# Fitting a nanobody to a sulfur carrier protein

How can a binder grip a surface that mixes greasy side chains, charged groups and exposed backbone? Covering hydrocarbon is generally favorable, but polar groups that lose their water need new partners. This is the problem posed by our site on the molybdopterin synthase sulfur carrier subunit from Subtercola, where strands meet loops and the C-terminal tail.

Target: MDARSQAVTEGADGRSRVGVRVRYFAAAKAAAGVAEEVCEVGDGSTIDALLGEAGLGGHPVLGRSTFLVNGVATTDRAHLLRDADQLDVLPPFAGG

Starting nanobody: QVQLQESGGGLVQAGGSLRLSCAASGSIKLIANTGWYRQAPGKEREQVAGINVAGSTNYADSVKGRFTISRDNDTVYLQMNSLKPEDTAVYYCAAEIILESEPSELNQYWGQGTQVTVSS

The predicted pose of the binder on its target:
């Protein structure tokens, strides 16, 4: 059973609102300004959409990042996110 | 805490093959991005090949089609085929690692290097 509010669960886009836990590493942490946060997005939003909501959509560090979704690696920014997903943002190898 | 140990370097004739290995040891939660770099005398260190946590690879133009990077848990490999004298260099393994003791930190580690010498 859903322990969250039962009143209105839809966002402006007609989708249920979900919380995705985001953890930023290294240069991604510096870009985000926090080590981790909960991002509220529509259910089934992409990683790309989530990063845009977090104000990071055009950030150079994130353009080549790899992601973990619940510990499973992907570089696909079109990957869909669900409630309570854990997203880890791993920037590209700095070199040097 | 973490040690990267290269092996597989040596002397080989042009046209030959070598396989480099890089073993990571320590209390490792995740090896994220890894790569092989090389430095010839009088030159700057350059990336030869990289592989990310998702398995996507990249190569320097000078080695494409001849070198293949792969990874298996805590070990990273570089298969070097059709070797040329200009591939002569010290080869370094590098990795970005999340430690069990510091699960919110991604730190970079380097091996000591292994010599590859290709004779004509």
């Amino acid at each position: 059973m859903d322990a969250r509010s039962q009143a209105v669960t839809e966002g402006a886009d007609g989708r249920s609102r979900v919380g995705v836990r985001v953890r930023y590493f290294a240069a991604a942490k510096a870009a985000a300004g926090v080590a981790e946060e909960v991002c509220e997005v529509g259910d089934g939003s992409t990683i790309d959409a989530l990063l845009g909501e977090a104000g990071l959509g055009g950030h150079p560090v994130l353009g080549r990042s790899t992601f973990l979704v619940n510990g499973v690696a992907t570089t696909d920014r079109a990957h869909l996110l669900r409630d309570a997903d854990q997203l880890d943002v791993l920037p590209p190898f700095a070199g040097g | 805490q973490v040690q990267l140990q290269e092996s597989g370097g040596g002397l080989v004739q042009a046209g030959g093959s070598l396989r480099l290995s890089c073993a990571a040891s320590g209390s490792i939660k995740l090896i994220a991005n890894t790569g092989w770099y090389r430095q010839a005398p009088g030159k700057e260190r350059e990336q030869v090949a990289g592989i990310n946590v998702a398995g996507s690879t990249n190569y320097a133009d000078s080695v494409k089609g001849r070198f293949t990077i792969s990874r298996d848990n805590d070990t990273v490999y570089l298969q070097m085929n059709s070797l040329k004298p200009e591939d002569t260099a010290v080869y370094y393994c590098a990795a970005e690692i999340i430690l069990e003791s510091e699960p919110s930190e991604l730190n970079q580690y380097w091996g000591q290097g292994t010599q590859v010498t290709v004779s004509s």

All structures and binding effects here are predicted by computation, and none is measured. Each design changes the template, meaning the best nanobody so far, and is compared with it. Numbering is sequential along each chain, and CDR1 to CDR3 are the nanobody's variable loops.

## 1. Leu30→Tyr

Changing Leu30→Tyr in CDR1 is inferior by the score. The leucine only grazes the target's Leu68 and Leu90, and with tyrosine no reliable pose emerges. The larger, rigid ring may be hard to accommodate.

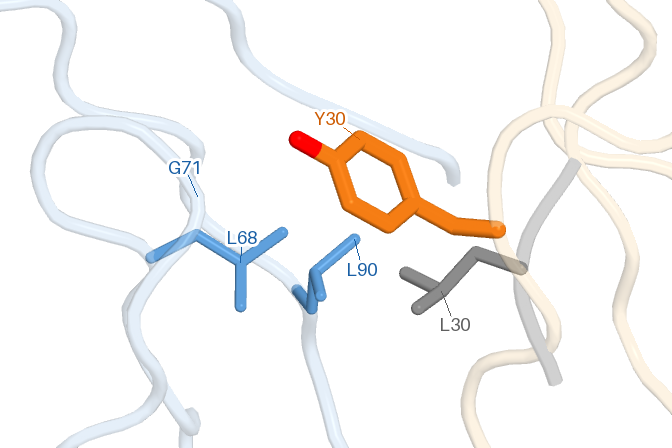
Leu30→Tyr near target Leu68, Gly71 and Leu90, with the old side chain gray, the new one orange and target residues blue. In every panel, a dashed line is a polar contact in that particular model; only those that persist from model to model count as bonds in the text.

## 2. Ala32→Trp

Ala32→Trp, also in CDR1, gives an inferior design. Alanine sits at the edge of contact with the target's Leu90, while the tryptophan version cannot be placed confidently. Light contact need not mean there is room for an indole.

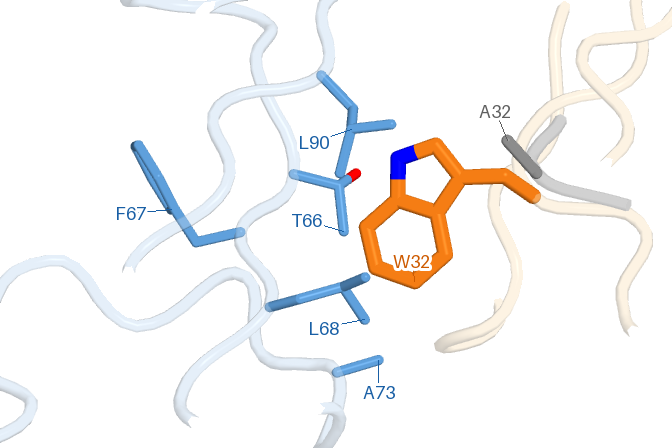
Ala32→Trp near target Thr66, Leu68 and Leu90.

## 3. Glu96→Asp

With Glu96→Asp in CDR3, the design is superior by the score and becomes the template. Both acids lie against the target's Phe93, though aspartate is one methylene shorter. The nanobody's Asn52 loses its hydrogen bond to target Thr66, and its Val53 leaves target Leu68, so the contacts do not explain the gain.

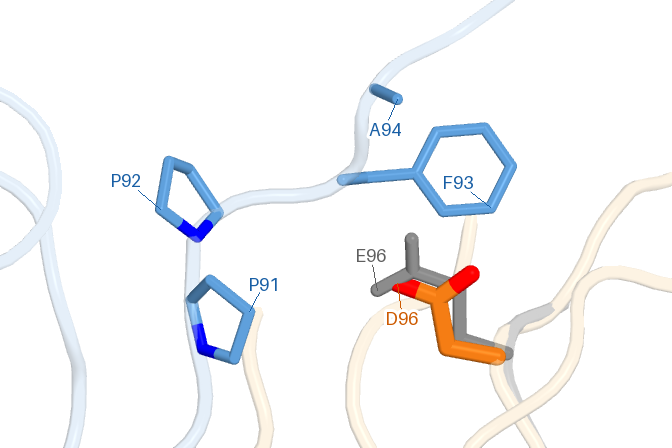
Glu96→Asp beside target Pro92 and Phe93.

## 4. Ile98→Leu

The CDR3 change Ile98→Leu proves inferior. Isoleucine rests on the target's Phe25, whereas its isomer yields no dependable pose. The two are similarly greasy, which suggests that shape matters here.

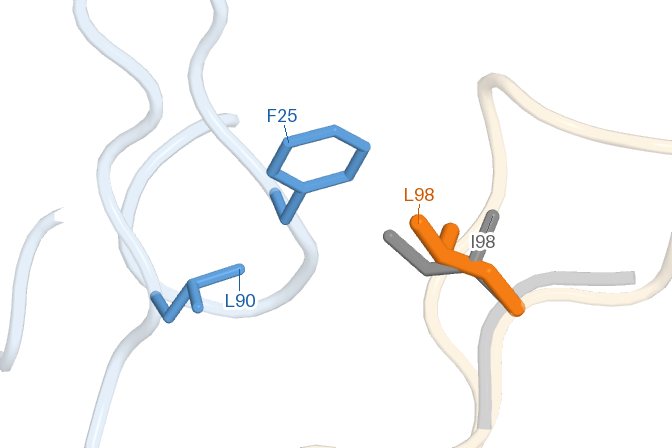
Ile98→Leu near target Phe25 and Leu90.

## 5. Ala94→Ile, Ile98→Glu and Glu105→Val

Together, the CDR3 changes Ala94→Ile, Ile98→Glu and Glu105→Val are inferior by the score. Ile94 keeps alanine's contact with the target's Phe93, and Glu98 stays on target Phe25 while adding a salt bridge to Arg23. Val105, however, gives up a salt bridge to target Lys29, and the nanobody's Asp96 comes off Phe93. No single change can be blamed.

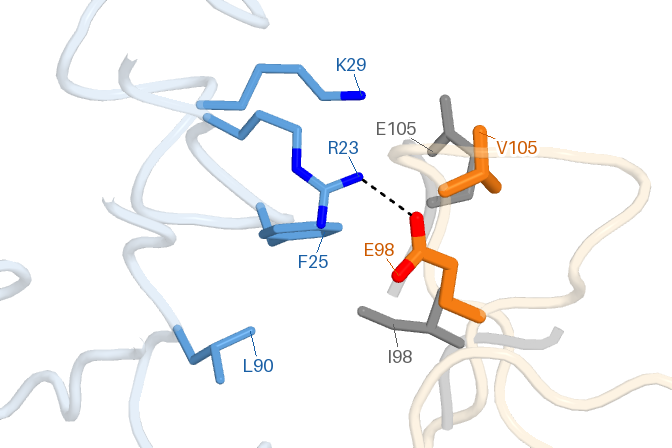
Ile98→Glu and Glu105→Val near target Arg23, Phe25 and Lys29.

## 6. Pro103→Gln

Pro103→Gln in CDR3 leaves the score about level, so the template stands. Proline skims the target's Arg23 and Phe25, and glutamine skims only Phe25. The neighboring nanobody Ser104 gains a backbone hydrogen bond to target Lys29, without evident benefit.

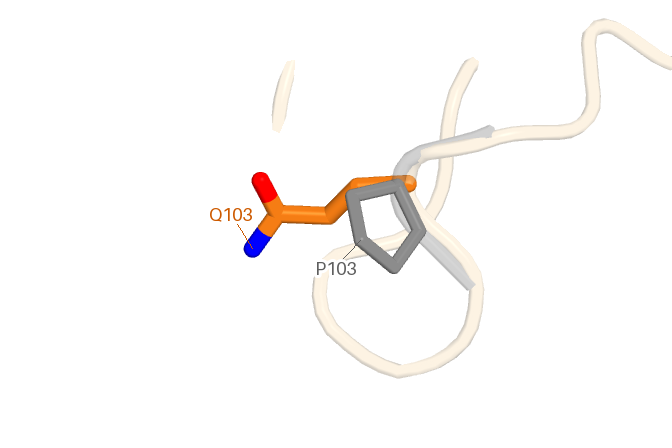
Pro103→Gln, with no target residue close enough to draw.

## 7. Ala54→Gly

By the score, Ala54→Gly in CDR2 is inferior. Alanine's methyl group sits against the target's Thr74, while glycine only brushes Ala73 and Thr75. Losing that small contact may be the cost in this template, although the nanobody's Leu106 now reaches target Pro91.

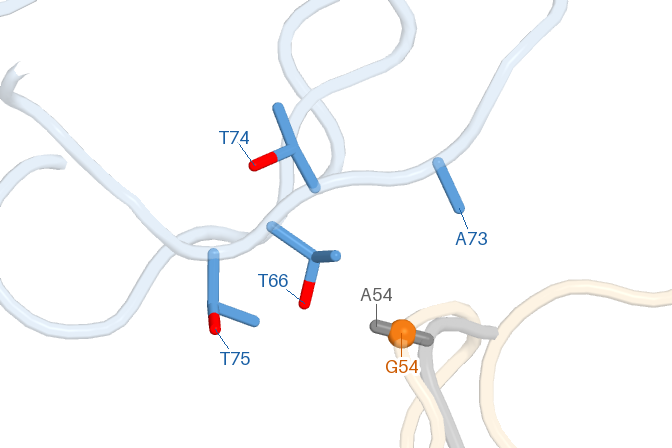
Ala54→Gly near target Ala73, Thr74 and Thr75.

## 8. Asn52→Ile

An inferior design follows from Asn52→Ile in CDR2. Both side chains make only glancing contact with the target's Thr66 and Thr75. Isoleucine may sacrifice a polar group without burying enough hydrocarbon in return.

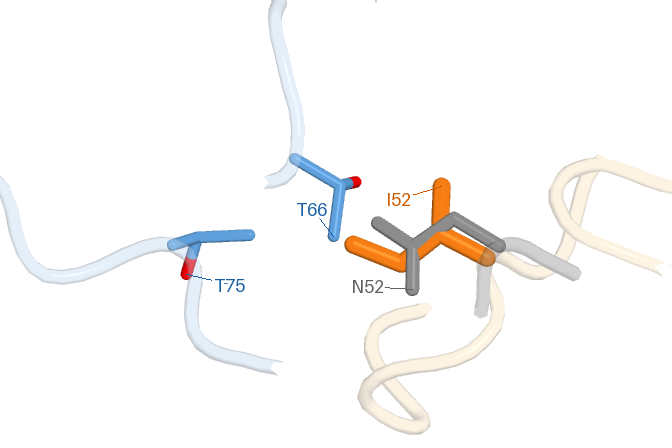
Asn52→Ile near target Thr66 and Thr75.

## 9. Leu106→Tyr

Leu106→Tyr in CDR3 is superior by the score and is carried forward. Leucine leans on the target's Phe25. Tyrosine covers Phe25, Leu90, Pro91 and Phe93 and hydrogen-bonds to the Pro91 backbone, so a broad ring with a polar tip seems well suited to this patch.

The interface also rearranges. The nanobody's Asp96 now bonds to the target's Phe93 backbone, its Ala32 meets Thr66, and its Ile98 meets Leu90. Its Asn33 loses a bond to Pro91 and, like its Tyr37, leaves Phe93.

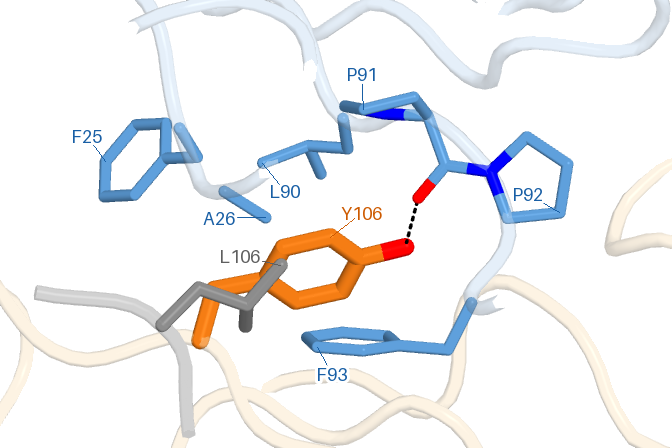
Leu106→Tyr among target Phe25, Leu90, Pro91 and Phe93.

## 10. Tyr106→Asp

Tyr106→Asp is far inferior by the score. The ring that spans the target's Phe25, Leu90, Pro91 and Phe93 is gone, and no trustworthy pose remains. A short, charged side chain is probably a poor match for so much hydrocarbon.

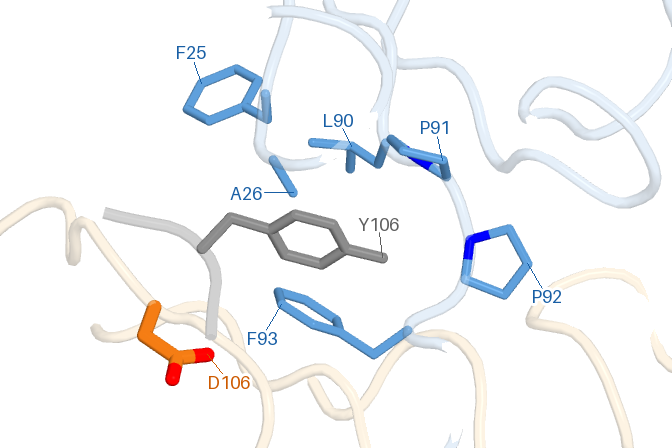
Tyr106→Asp laid onto the template's pose, near target Phe25, Pro91 and Phe93.

## 11. Tyr106→Thr

The outcome of Tyr106→Thr is a far inferior design. Threonine is neutral and has a hydroxyl, yet the complex again cannot be modelled with confidence. Charge alone therefore seems not to explain the aspartate result: both replacements lack tyrosine's reach and hydrophobic surface.

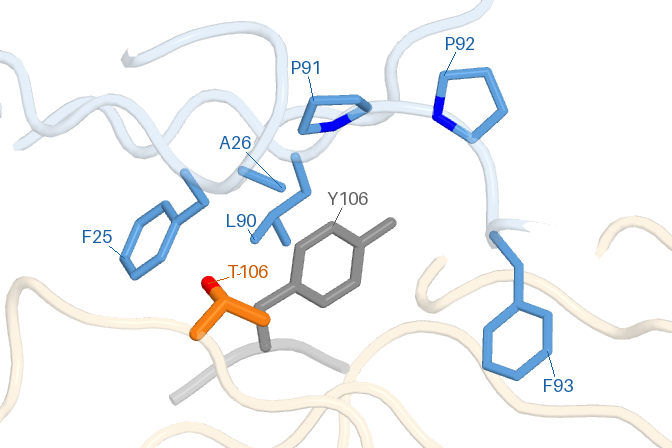
Tyr106→Thr near target Phe25, Leu90, Pro91 and Phe93.

## 12. Gln108→Glu

With Gln108→Glu in CDR3, the design is far inferior by the score. Glutamate keeps glutamine's contact with the target's Phe93 and adds hydrogen bonds to the backbone of Gly95 and Gly96. Yet the contacts that nanobody Ala32, Asp96 and Ile98 gained in design 9 disappear, while older ones from its Asn33 and Tyr37 return. The new bonds may come at the price of a better overall arrangement.

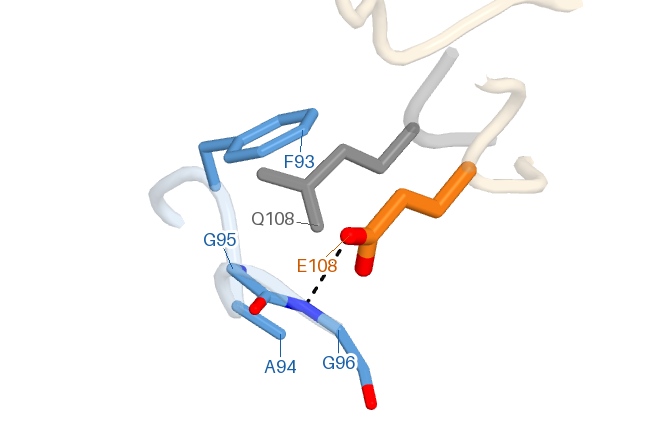
Gln108→Glu beside target Phe93, Gly95 and Gly96.

## 13. Asn52→Asp

Asn52→Asp in CDR2 is superior, and it gives the new template. Asparagine scarcely reaches the target's Thr75, whereas aspartate forms a salt bridge with Arg64. The nanobody's Asn33 also bonds to that arginine's backbone. Since the shape is nearly unchanged, complementary charge is the likely advantage, one that isoleucine cannot offer.

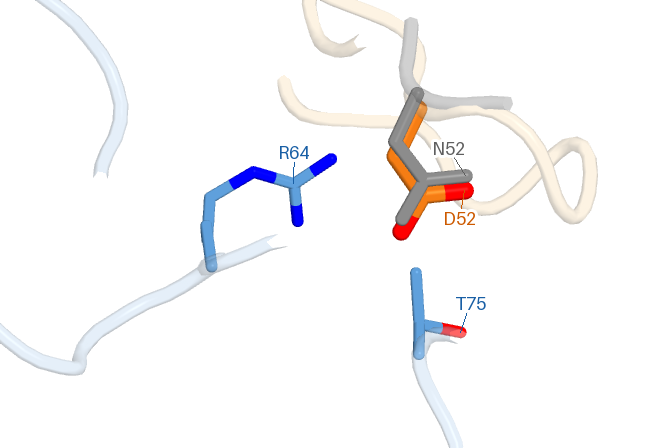
Asn52→Asp near target Arg64 and Thr75.

## 14. Ala54→Gly

On this template, Ala54→Gly makes little difference to the score and is not kept. Alanine now rests on the target's Thr75, and glycine largely gives up that contact. The nanobody's Val53 meets target Ala73, perhaps compensating. Comparison with design 7 shows that a change's effect can depend on its surroundings.

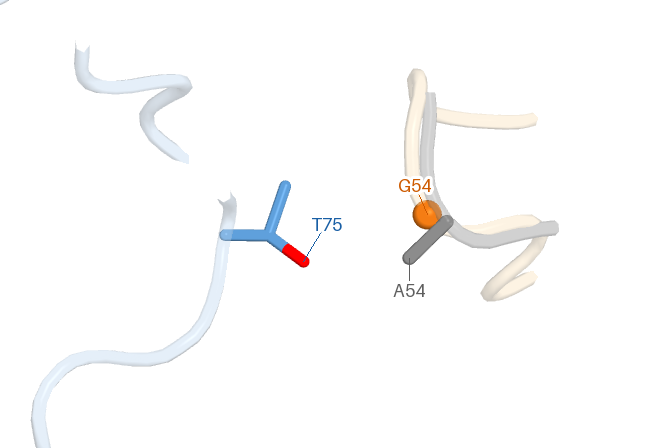
Ala54→Gly beside target Thr75.

## 15. Asp52→Tyr, Asn58→Asp and Asp96→Val

Combining Asp52→Tyr and Asn58→Asp in CDR2 with Asp96→Val in CDR3 is far inferior by the score. In the template, Asp52 and Asn58 both engage the target's Arg64, and Asp96 bonds to its Phe93 backbone. The variant has no convincing pose. Disturbing both polar anchors is a plausible cause, but the three effects cannot be separated.

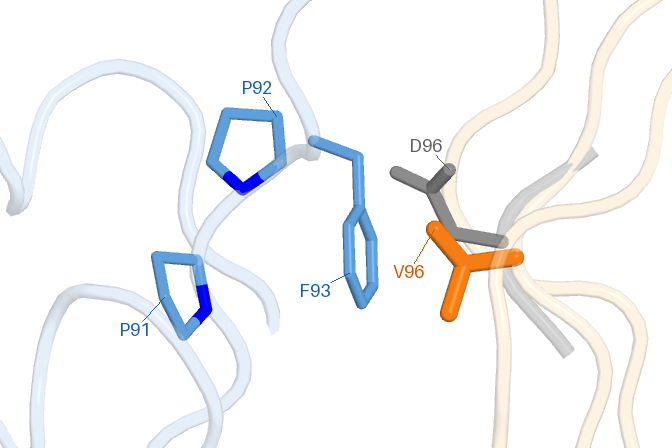
Asp96→Val laid onto the template's pose, near target Pro91, Pro92 and Phe93.

## 16. Gly50→Asn, Ala54→Gly and Ile98→Tyr

Gly50→Asn and Ala54→Gly in CDR2, with Ile98→Tyr in CDR3, are superior by the score, and all three enter the template. Position 50 stays marginal to the target's Arg64, and Gly54 loosens the contact with Thr75. Where isoleucine rests on target Leu90, Tyr98 covers Phe25, Leu68 and Leu90 and hydrogen-bonds to Arg23 and Asp88.

The nanobody's Leu30 also settles on target Leu68 and Ala73, though its Asn33 loses the bond to Arg64. Tyrosine is a tempting explanation for the gain, but no design tests it alone.

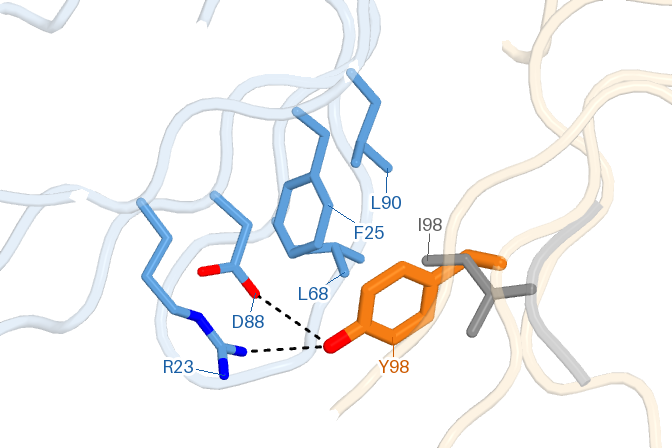
Ile98→Tyr among target Arg23, Phe25, Leu68, Asp88 and Leu90.

## 17. Ser56→Lys

The score is essentially unmoved by Ser56→Lys in CDR2, and serine stays. Serine hydrogen-bonds to the target's Arg64 through both backbone and side chain. Lysine lies along the arginine instead, bringing like charges close. Its packing may offset the repulsion and the lost bonds.

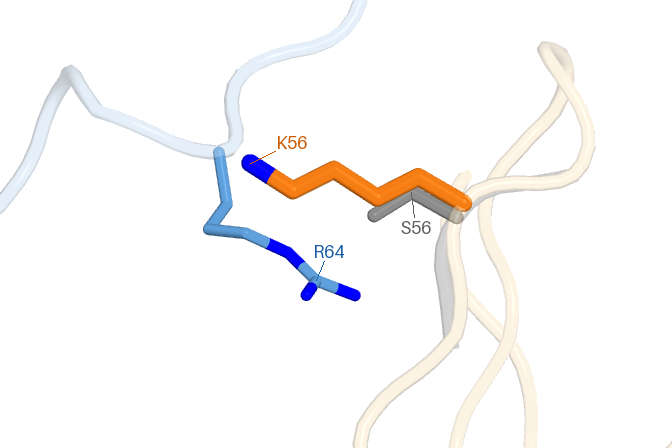
Ser56→Lys beside target Arg64.

## The resulting nanobody

Design 16 is the best overall, far superior to the start by the score, with a confidently predicted interface. It carries Gly50→Asn, Asn52→Asp, Ala54→Gly, Glu96→Asp, Ile98→Tyr and Leu106→Tyr.

Final sequence: QVQLQESGGGLVQAGGSLRLSCAASGSIKLIANTGWYRQAPGKEREQVANIDVGGSTNYADSVKGRFTISRDNDTVYLQMNSLKPEDTAVYYCAADIYLESEPSEYNQYWGQGTQVTVSS

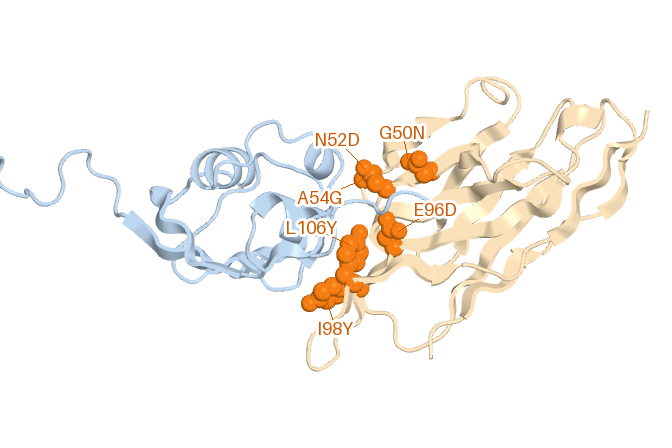
The final complex, with the target pale blue, the nanobody pale orange and side chains that differ from the start as orange spheres.

## What this target wants

The predictions favor aromatic cover for the target's hydrophobic patch around Phe25 and Leu90, with hydrogen bonds at its edges. The clearest case is nanobody Tyr106, which also reaches the target's Pro91 backbone. Tyr98 plays a similar role toward target Arg23 and Asp88, though its support comes from a combined change.

Around this core, they favor an aspartate at nanobody position 52 facing target Arg64, and another at 96 beside target Phe93. Neutral glutamine is preferred to glutamate at nanobody position 108, while positions 56 and 103 tolerate the substitutions tried.

The predictions argue against large rings at nanobody positions 30 and 32, isoleucine at 52, leucine at 98 and, especially, short polar side chains at 106. They also warn that a new hydrogen bond or salt bridge must be judged together with what the rest of the interface loses.